# Notebook: antibody Fv candidates against a DUF2017 domain-containing protein

Target, a DUF2017 domain-containing protein from Microbacteriaceae: MRVTRAGGEIVLEFADGESDVLRSLVDQYLEVVGSEVGSDPAHERLFPVAYRDDAPAAEEFTRYTRAGLVDRKAANAAQVSLALDEETVRLSPDAAERWLPLLTDLRLVIADRLGIRADDDEIPDTPAGEVYTWLGHLQESIITLLEES

Starting design, an antibody Fv with heavy and light chains, each numbered sequentially from its first residue: VH: QVQLQQSGPGLVKPSQTLSLTCGISGDSISSSGILWNWLRQSPSRGLEWLGRTYYRSSWRNDYAVSMKSRITINPDTSRNQFSLQLNSVTPEDTAVYYCARETEDKLILLPLGMDVWGRGTLVTVSS VL: QSVLTQPPSASGTPGQRVTISCSGSSSSSSKFVINWYQQVPGKPPKLLIYYDDERPSGVSDRFSGSKSGTSASLAISGLQSEDEADYYCEAVDLFTRLSVFGGGTKLTVL

Structure prediction before any mutation:
Amino acid sequence: MRVTRAGGEIVLEFADGESDVLRSLVDQYLEVVGSEVGSDPAHERLFPVAYRDDAPAAEEFTRYTRAGLVDRKAANAAQVSLALDEETVRLSPDAAERWLPLLTDLRLVIADRLGIRADDDEIPDTPAGEVYTWLGHLQESIITLLEES
Amino acid sequence: QVQLQQSGPGLVKPSQTLSLTCGISGDSISSSGILWNWLRQSPSRGLEWLGRTYYRSSWRNDYAVSMKSRITINPDTSRNQFSLQLNSVTPEDTAVYYCARETEDKLILLPLGMDVWGRGTLVTVSS
Amino acid sequence: QSVLTQPPSASGTPGQRVTISCSGSSSSSSKFVINWYQQVPGKPPKLLIYYDDERPSGVSDRFSGSKSGTSASLAISGLQSEDEADYYCEAVDLFTRLSVFGGGTKLTVL
């Protein structure tokens, strides 16, 4: 992939097959986000641990707060998926900043599948480890360009 | 228990279209995470992957670069089968043709190798 | 086109360990995964190794795969007469998912 700045925009150019892999990861992420608590081990990584000593009313508030986060994650993913329909993805700085939380969440899902618990854990020398690294490079490229302004 | 049963003519004339069908039992052609492949094998070129069809929100295909201009692979969901069409054949297309089932990795959608194979169909391209 | 190179033949005696190599000619940073197949004469290929080094259920642990750089290997330990077959490597591109096969290796058990 190639990530550049052009005319105040951040431009993403994917090599053969890369946008398809990214789109697939977004689709799987949406399934995890929409899943029930406990049905997917990656789900806990995407949502904060609920306050377990709460009274019943506090449990209800926690449930509503998570529903709002689910909606925001799904909306963000939909915007990214729509952008991937274009031949070249062109992002305003604000749109590019919205990509960063999604890329973090995609990496959290893969990290769960790979057993990566801490930032300095070894990345497995496997095909999935290569995709995890690839997402990290995409995220860092976007961050670098946003910081240059 | 998944079985693949191939059918089609064993003799095709040069410049015509080779057509084969692979019937599936014990699985659905629309199964999530399953890829349906065609391959061929000849003494001179060995084993060659030709392409695949699979369902992911819609029907999709991947074709070998060398075959892309001549090949079509189609699902038939009502008959639970998939077909191979290879246009403009020459004697170099003489081979044993195989269909094969393949599971894909759920995380990165990588094909994981073909774990169920048809028996093979010899197709001879000759006048 | 990518080319996968295998030795055309290999041999060993019963009980020996035999290694079959598979190497790509590309110097590019292309990322791919290696699968291995066994083909007994008169039968279709059988999957032995996928995802570089994983064994399907029902495949003997005498078969193992490895990959390093642009090269991959299939190792067969405790060689048996039943291992006499053709062996093929397959490379699958990580992103395009296009597949290519090596030329095959005929293994003879002496």

The structures and the effects reported here all come from computation; no experiment has yet tested any of them.

## 1. Light S30G

The first candidate carried a single substitution, S30G, in CDR-L1 of the light chain. It was predicted to be neutral, so the starting design remained the template. Light S30 had no lasting contact with the target, and G30 had none either. Serine lost only a small hydroxymethyl group here, and with no target residue in reach, that loss probably had little to act on.

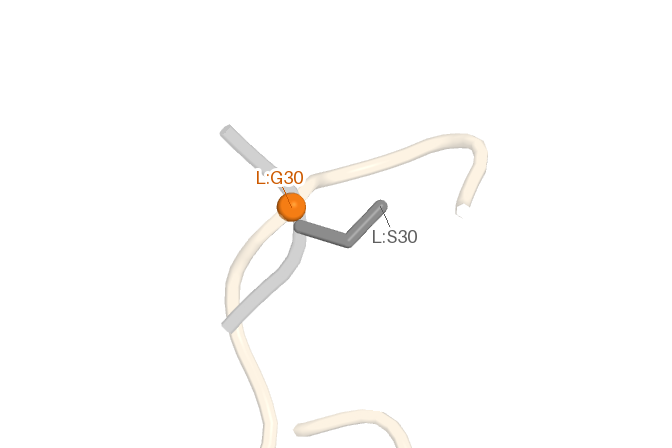
Close-up of light S30G, with the old side chain in gray and the new one in orange; target residues would be blue, but none is close enough to be drawn. Each close-up shows one of several predicted models, with close polar atoms joined by dashes; the text goes by what most predictions agree on, which may be fewer bonds.

## 2. Light L94F

Light L94F, in CDR-L3, was tried next. The substitution was predicted to be deleterious, and the template was kept. Light L94 lay against target P127 and E130, on the helix that begins near P127. F94 touched the same two residues, and heavy L107 picked up a contact with target A128. The contact list therefore does not account for the loss. One possibility is that the bulkier, flat ring filled this spot less comfortably than leucine did.

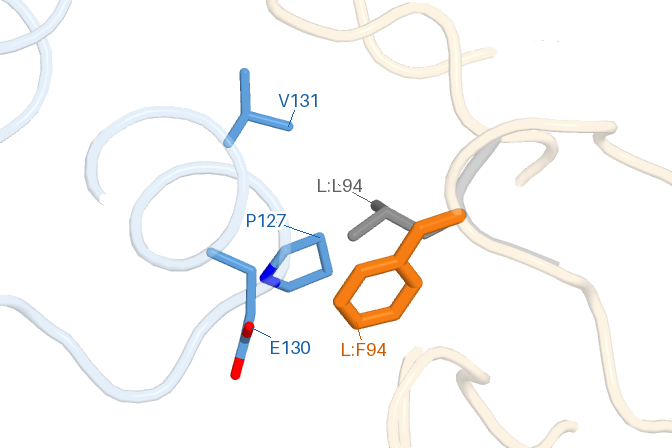
Close-up of light L94F with target residues P127, E130 and V131.

## 3. Light Y51L + F95L

This candidate paired Y51L in CDR-L2 with F95L in CDR-L3, both in the light chain. Together they were predicted to be severely damaging, and neither was carried forward. In the template, light Y51 rested on target P127, while light F95 sat among E18, V21 and W134, side chains from two target helices. With both aromatic rings gone, the model no longer placed the Fv reliably on the target, so no new contacts can be read. Leucine offers neither ring's flat surface, which may have mattered, but the pair does not show which loss weighed more.

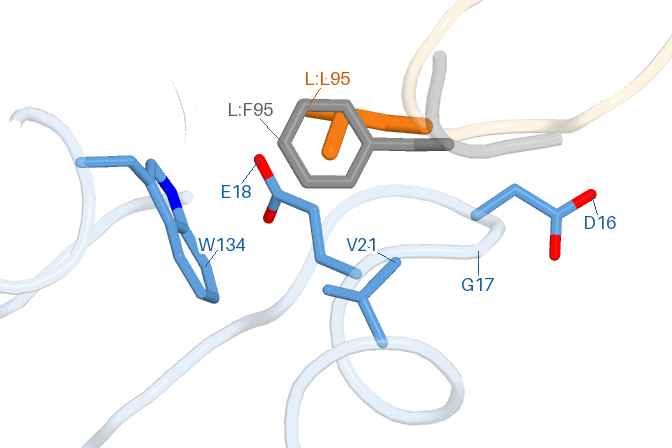
Close-up of light F95L with target residues D16, G17, E18, V21 and W134.

## 4. Light D52N

Light D52N changed one CDR-L2 residue from an acid to its neutral amide. It was predicted to stabilize the complex, and N52 entered the template. The contacts hardly moved: D52 had only grazed target P127, and N52 did the same. The explanation may lie in charge, since acidic target residues such as D125 and E130 flank P127, and removing a negative charge from the binder should ease repulsion there.

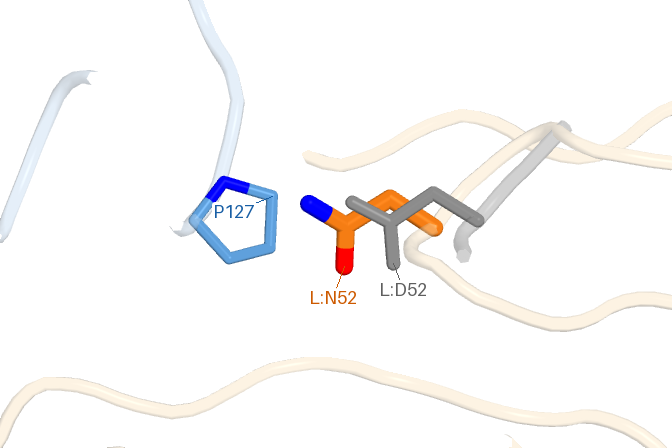
Close-up of light D52N with target residue P127.

## 5. Light Y51I + F95V

Two light-chain substitutions came together again, Y51I in CDR-L2 and F95V in CDR-L3. The candidate was predicted to destabilize the complex strongly, and the template stayed as it was. Y51 had been lying on target P127, and F95 had been touching G17, E18, V21 and W134. Neither replacement could be assigned dependable contacts, because the predicted placement of the whole binder became uncertain. Both new side chains are apolar but smaller and not aromatic, so greasy character alone was probably not enough. The pairing again leaves the two positions unresolved.

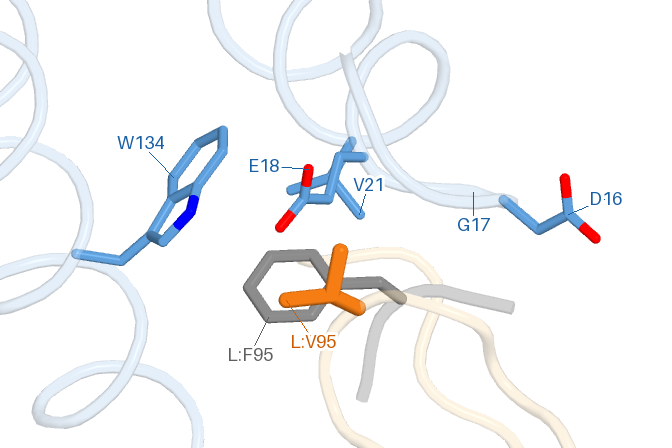
Close-up of light F95V with target residues D16, G17, E18, V21 and W134.

## 6. Light Y51F

Light Y51F, in CDR-L2, kept the aromatic ring and removed only its hydroxyl. This was predicted to be deleterious, and Y51 was retained. Both versions made the same listed contact, with target P127, so the contacts do not explain the difference. Since the hydroxyl was the only thing removed, its polarity presumably contributed something that the contact list did not capture.

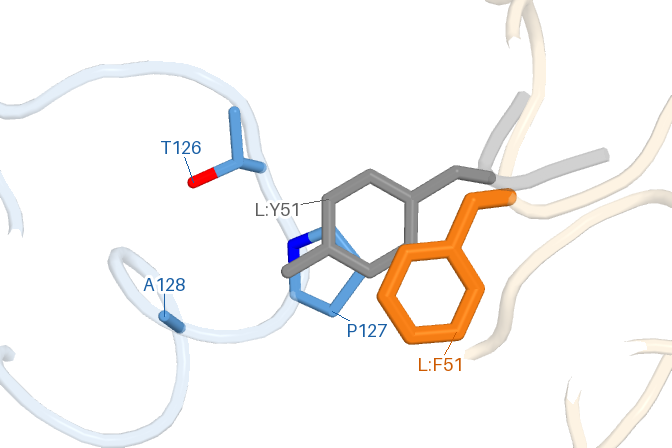
Close-up of light Y51F with target residues T126, P127 and A128.

## 7. Light F95H

In CDR-L3, light F95H swapped one ring for a smaller, more polar one. Alone, it was predicted to be severely deleterious, and F95 stayed in the template. F95 had been in contact with target G17, E18, V21 and W134. With H95 the model lost a trustworthy placement, so the fate of those contacts is unknown. A polar imidazole is likely a poor substitute for phenylalanine beside apolar V21 and W134, even with acidic E18 close by.

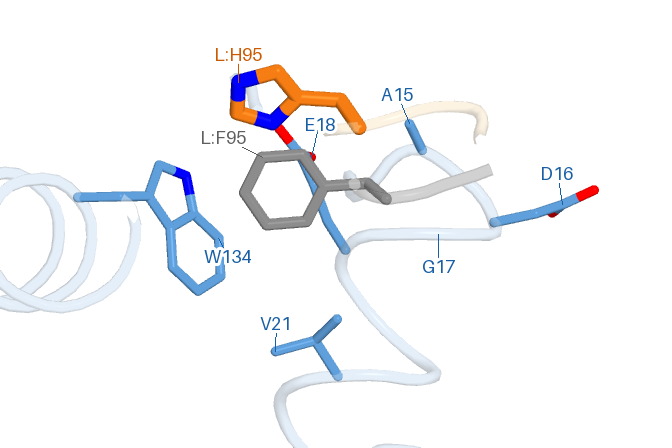
Close-up of light F95H with target residues A15, D16, G17, E18, V21 and W134.

## 8. Light S30G + T96S

Light S30G returned, now joined by T96S in CDR-L3. The pair was predicted to be advantageous, and both substitutions were carried into the template. G30 still made no lasting target contact. T96 had touched target D16, in a loop; S96 kept that contact and added a hydrogen bond between its backbone and that of D16. Elsewhere, heavy R60 formed a salt bridge with target D20. Serine is smaller than threonine, which may have let the strand settle closer to D16. S30G had been neutral alone in the starting design, which points toward T96S, but T96S was not tested by itself.

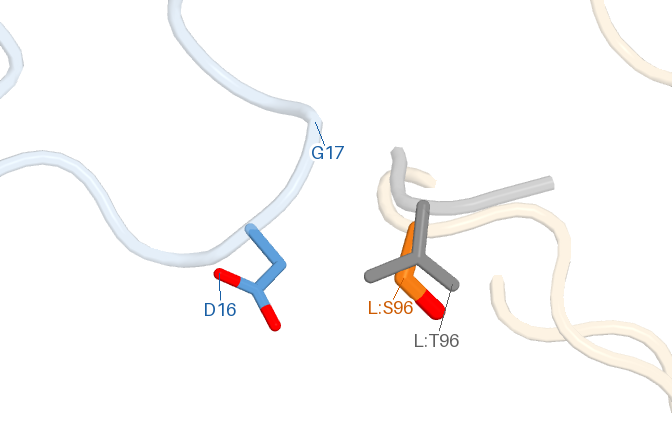
Close-up of light T96S with target residues D16 and G17.

## 9. Light V33A + D93E

The next candidate combined V33A in CDR-L1 with D93E in CDR-L3, both light-chain substitutions. It was predicted to be beneficial, and A33 and E93 joined the template. V33 had rested on target P127, which A33 only brushed; position 93 had no lasting contact before or after. The larger changes were in neighbors. The light Y51 side chain gained a hydrogen bond to the backbone of target A128, and heavy L109 reached D20 and V21. In exchange, light K31 lost a salt bridge with E130, and light S96 lost its packing on D16 but kept the backbone bond. The smaller alanine may have given those neighbors room to shift, though the pair cannot be separated.

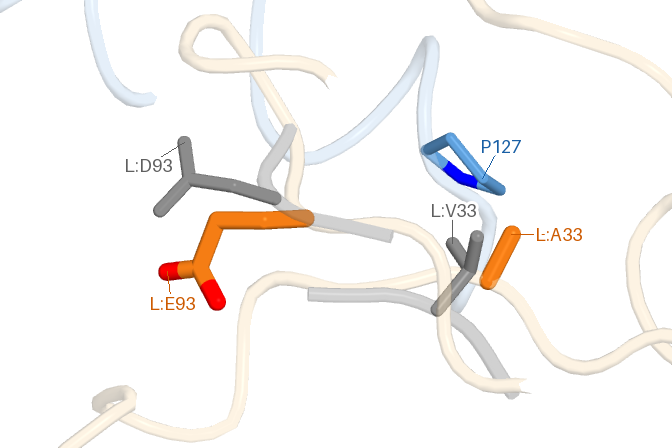
Close-up of light V33A and D93E with target residue P127.

## 10. Light Y51F + L94Y

Light Y51F was tried again, this time with L94Y in CDR-L3. The combination was predicted to be severely damaging, and the template did not change. F51 still lay on target P127 but, having no hydroxyl, could not keep the side-chain hydrogen bond to the backbone of A128. At position 94, leucine had touched E130 and V131; tyrosine touched P127 and E130 instead. Heavy L109 also lost V21. The missing hydrogen bond is a likely part of the cost, while the share due to L94Y remains unknown.

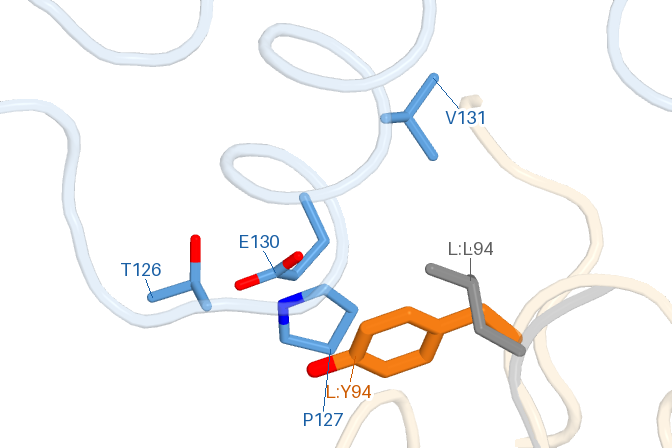
Close-up of light L94Y with target residues T126, P127, E130 and V131.

## 11. Light N52Y + F95V

Here light N52Y in CDR-L2 accompanied F95V in CDR-L3. The candidate was predicted to destabilize the complex strongly, and both template residues were kept. N52 had lightly touched target D125 and P127; Y52 reached only P127, just as lightly. The change at 95 was more visible: phenylalanine had contacted G17, E18, V21, V131 and W134, whereas valine held on to E18 alone. The hydrogen bond from light Y51 to A128 also disappeared. Valine is probably too small to span the same group of residues, although N52Y may have added to the damage.

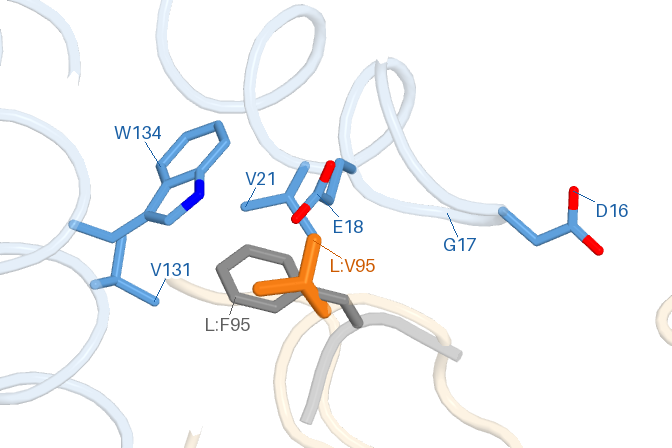
Close-up of light F95V with target residues D16, G17, E18, V21, V131 and W134.

## 12. Heavy I108W + light F95M

This candidate changed both chains, with heavy I108W in CDR-H3 and light F95M in CDR-L3. It was predicted to be severely deleterious, and neither substitution was kept. Heavy I108 had nestled against target P127, A128 and V131, with light F95 nearby on V131 as well as on G17, E18, V21 and W134. The model gave no dependable placement for the new pair. Methionine is apolar and long but lacks a ring, and tryptophan is much bulkier than isoleucine; either change could have contributed.

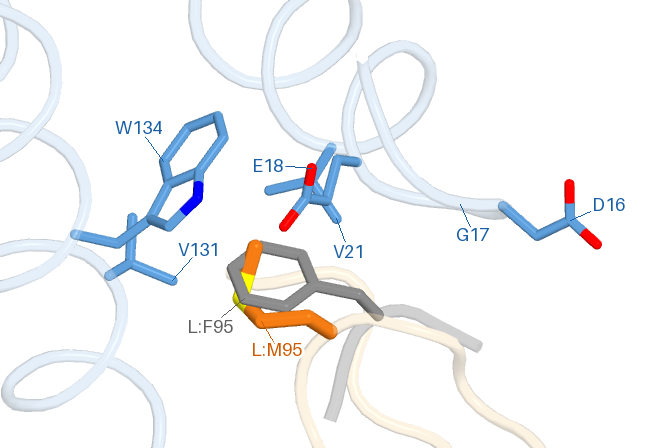
Close-up of light F95M with target residues D16, G17, E18, V21, V131 and W134.

## 13. Heavy R60I

Heavy R60I replaced a charged CDR-H2 residue with an apolar one. The substitution was predicted to be neutral, and R60 stayed in the template. Arginine had formed a salt bridge with target D20, while I60 found no lasting partner. Losing an opposite-charge pair without a predicted penalty suggests that this one added little, perhaps because both charges are also well satisfied by water.

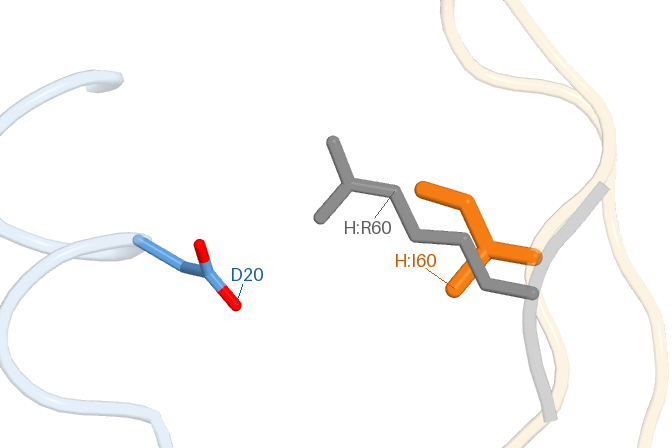
Close-up of heavy R60I with target residue D20.

## 14. Light K31R + S96N

Light K31R in CDR-L1 was combined with S96N in CDR-L3. Together they were predicted to be tolerated, with no clear gain, so the template was unchanged. K31 had only skimmed target E130; R31 did likewise and also came near W134. N96 preserved the backbone pairing with D16 and added side-chain contact there, while light L94 lost V131. Both substitutions are conservative, one in charge and the other in polarity, which fits the flat result.

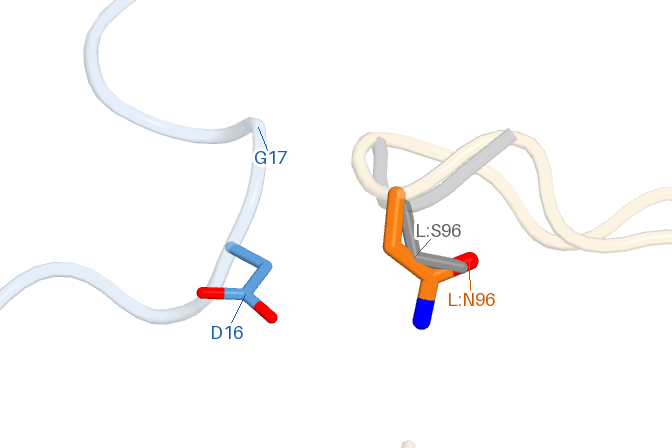
Close-up of light S96N with target residues D16 and G17.

## 15. Heavy L109D

In CDR-H3, heavy L109D exchanged an apolar side chain for an acid. It was predicted to be neutral, and L109 was retained. Leucine had covered target D20, V21 and S24; aspartate gave up that packing for a hydrogen bond to S24. Heavy L107 gained target I110 and light S96 regained packing on D16, while the salt bridge between heavy R60 and D20 was lost. The new polar contact may have roughly offset the lost apolar ones.

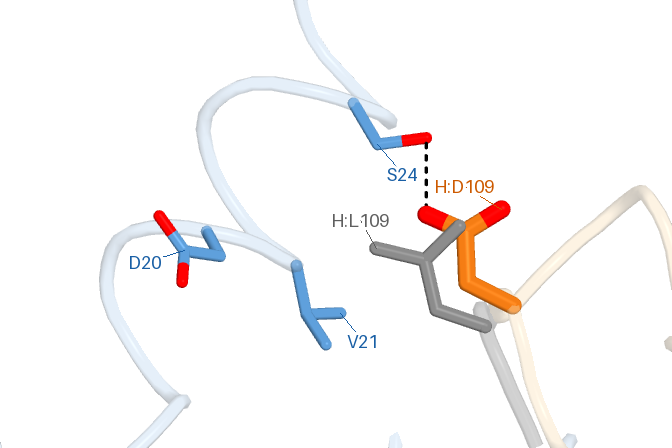
Close-up of heavy L109D with target residues D20, V21 and S24.

## 16. Heavy L107H + I108K

Two adjacent CDR-H3 substitutions, heavy L107H and I108K, made up this candidate. They were predicted to be deleterious, and the template was kept. H107 stayed on target R113 but lost the backbone hydrogen bond to Q28 that L107 had made. K108 only skimmed P127 and A128, and the contact with V131 was gone. Heavy K106 gained Q28 and a salt bridge with E31, while heavy L109 moved from D20, V21 and S24 to L25. A charged lysine is probably ill suited to the apolar patch that held I108, though the two substitutions were not separated.

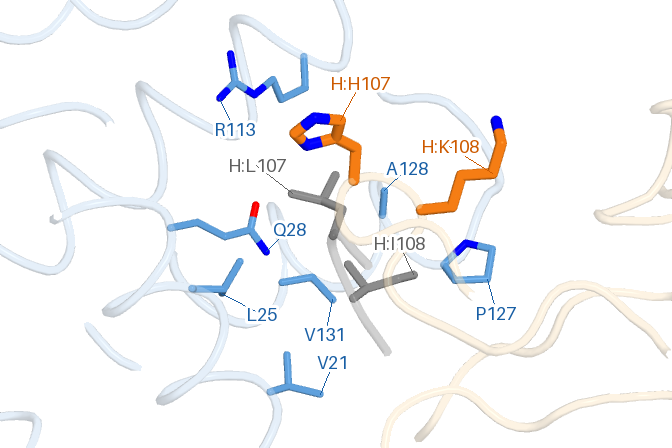
Close-up of heavy L107H and I108K with target residues V21, L25, Q28, R113, P127, A128 and V131.

## Final design

The best candidate was the template set in trial 9, carrying light S30G, V33A, D52N, D93E and T96S. It was predicted to be far better than the starting design, with a confidently modelled interface.

Final design: VH: QVQLQQSGPGLVKPSQTLSLTCGISGDSISSSGILWNWLRQSPSRGLEWLGRTYYRSSWRNDYAVSMKSRITINPDTSRNQFSLQLNSVTPEDTAVYYCARETEDKLILLPLGMDVWGRGTLVTVSS VL: QSVLTQPPSASGTPGQRVTISCSGSSSSSGKFAINWYQQVPGKPPKLLIYYNDERPSGVSDRFSGSKSGTSASLAISGLQSEDEADYYCEAVELFSRLSVFGGGTKLTVL

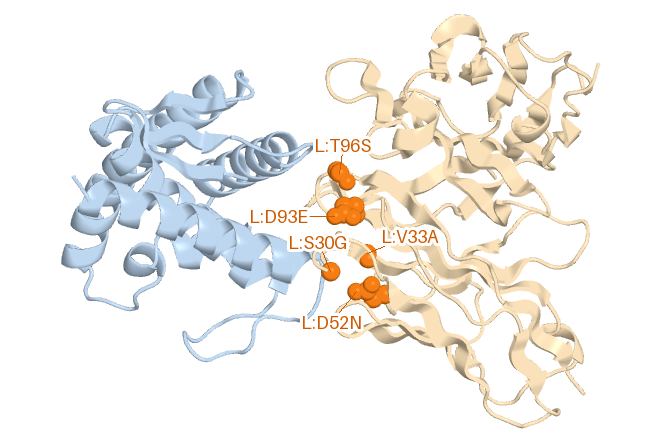
The whole final complex, with the target in pale blue, the binder in pale orange and the side chains that differ from the start as orange spheres.

## What this target wants from a binder

The predictions favor an aromatic anchor at light 95, where phenylalanine meets E18, V21, V131 and W134. Histidine alone was strongly disfavored there, and leucine, valine and methionine all appeared in strongly disfavored combinations. At light 51 they favor tyrosine: its ring covers P127 and its hydroxyl can bond to the backbone of A128, and phenylalanine was worse even alone. Leucine suits light 94 better than phenylalanine; tyrosine there was tested only alongside Y51F.

In CDR-H3, heavy I108 fills an apolar patch formed by P127, A128 and V131. Tryptophan and lysine both came in losing pairs, so the case for a medium-sized apolar residue is reasonable but not isolated. Heavy 109 is more forgiving, since aspartate matched leucine.

Near the acidic D125 and E130, neutral asparagine at light 52 is favored over aspartate. This is not a ban on acids, because D93E belonged to a favorable pair. Small polar residues fit light 96, beside D16, and the gains there and at light 33 came in pairs. The salt bridge from heavy R60 to D20 appears dispensable. What the predictions most clearly advise against is giving up the ring at light 95 or the hydroxyl at light 51.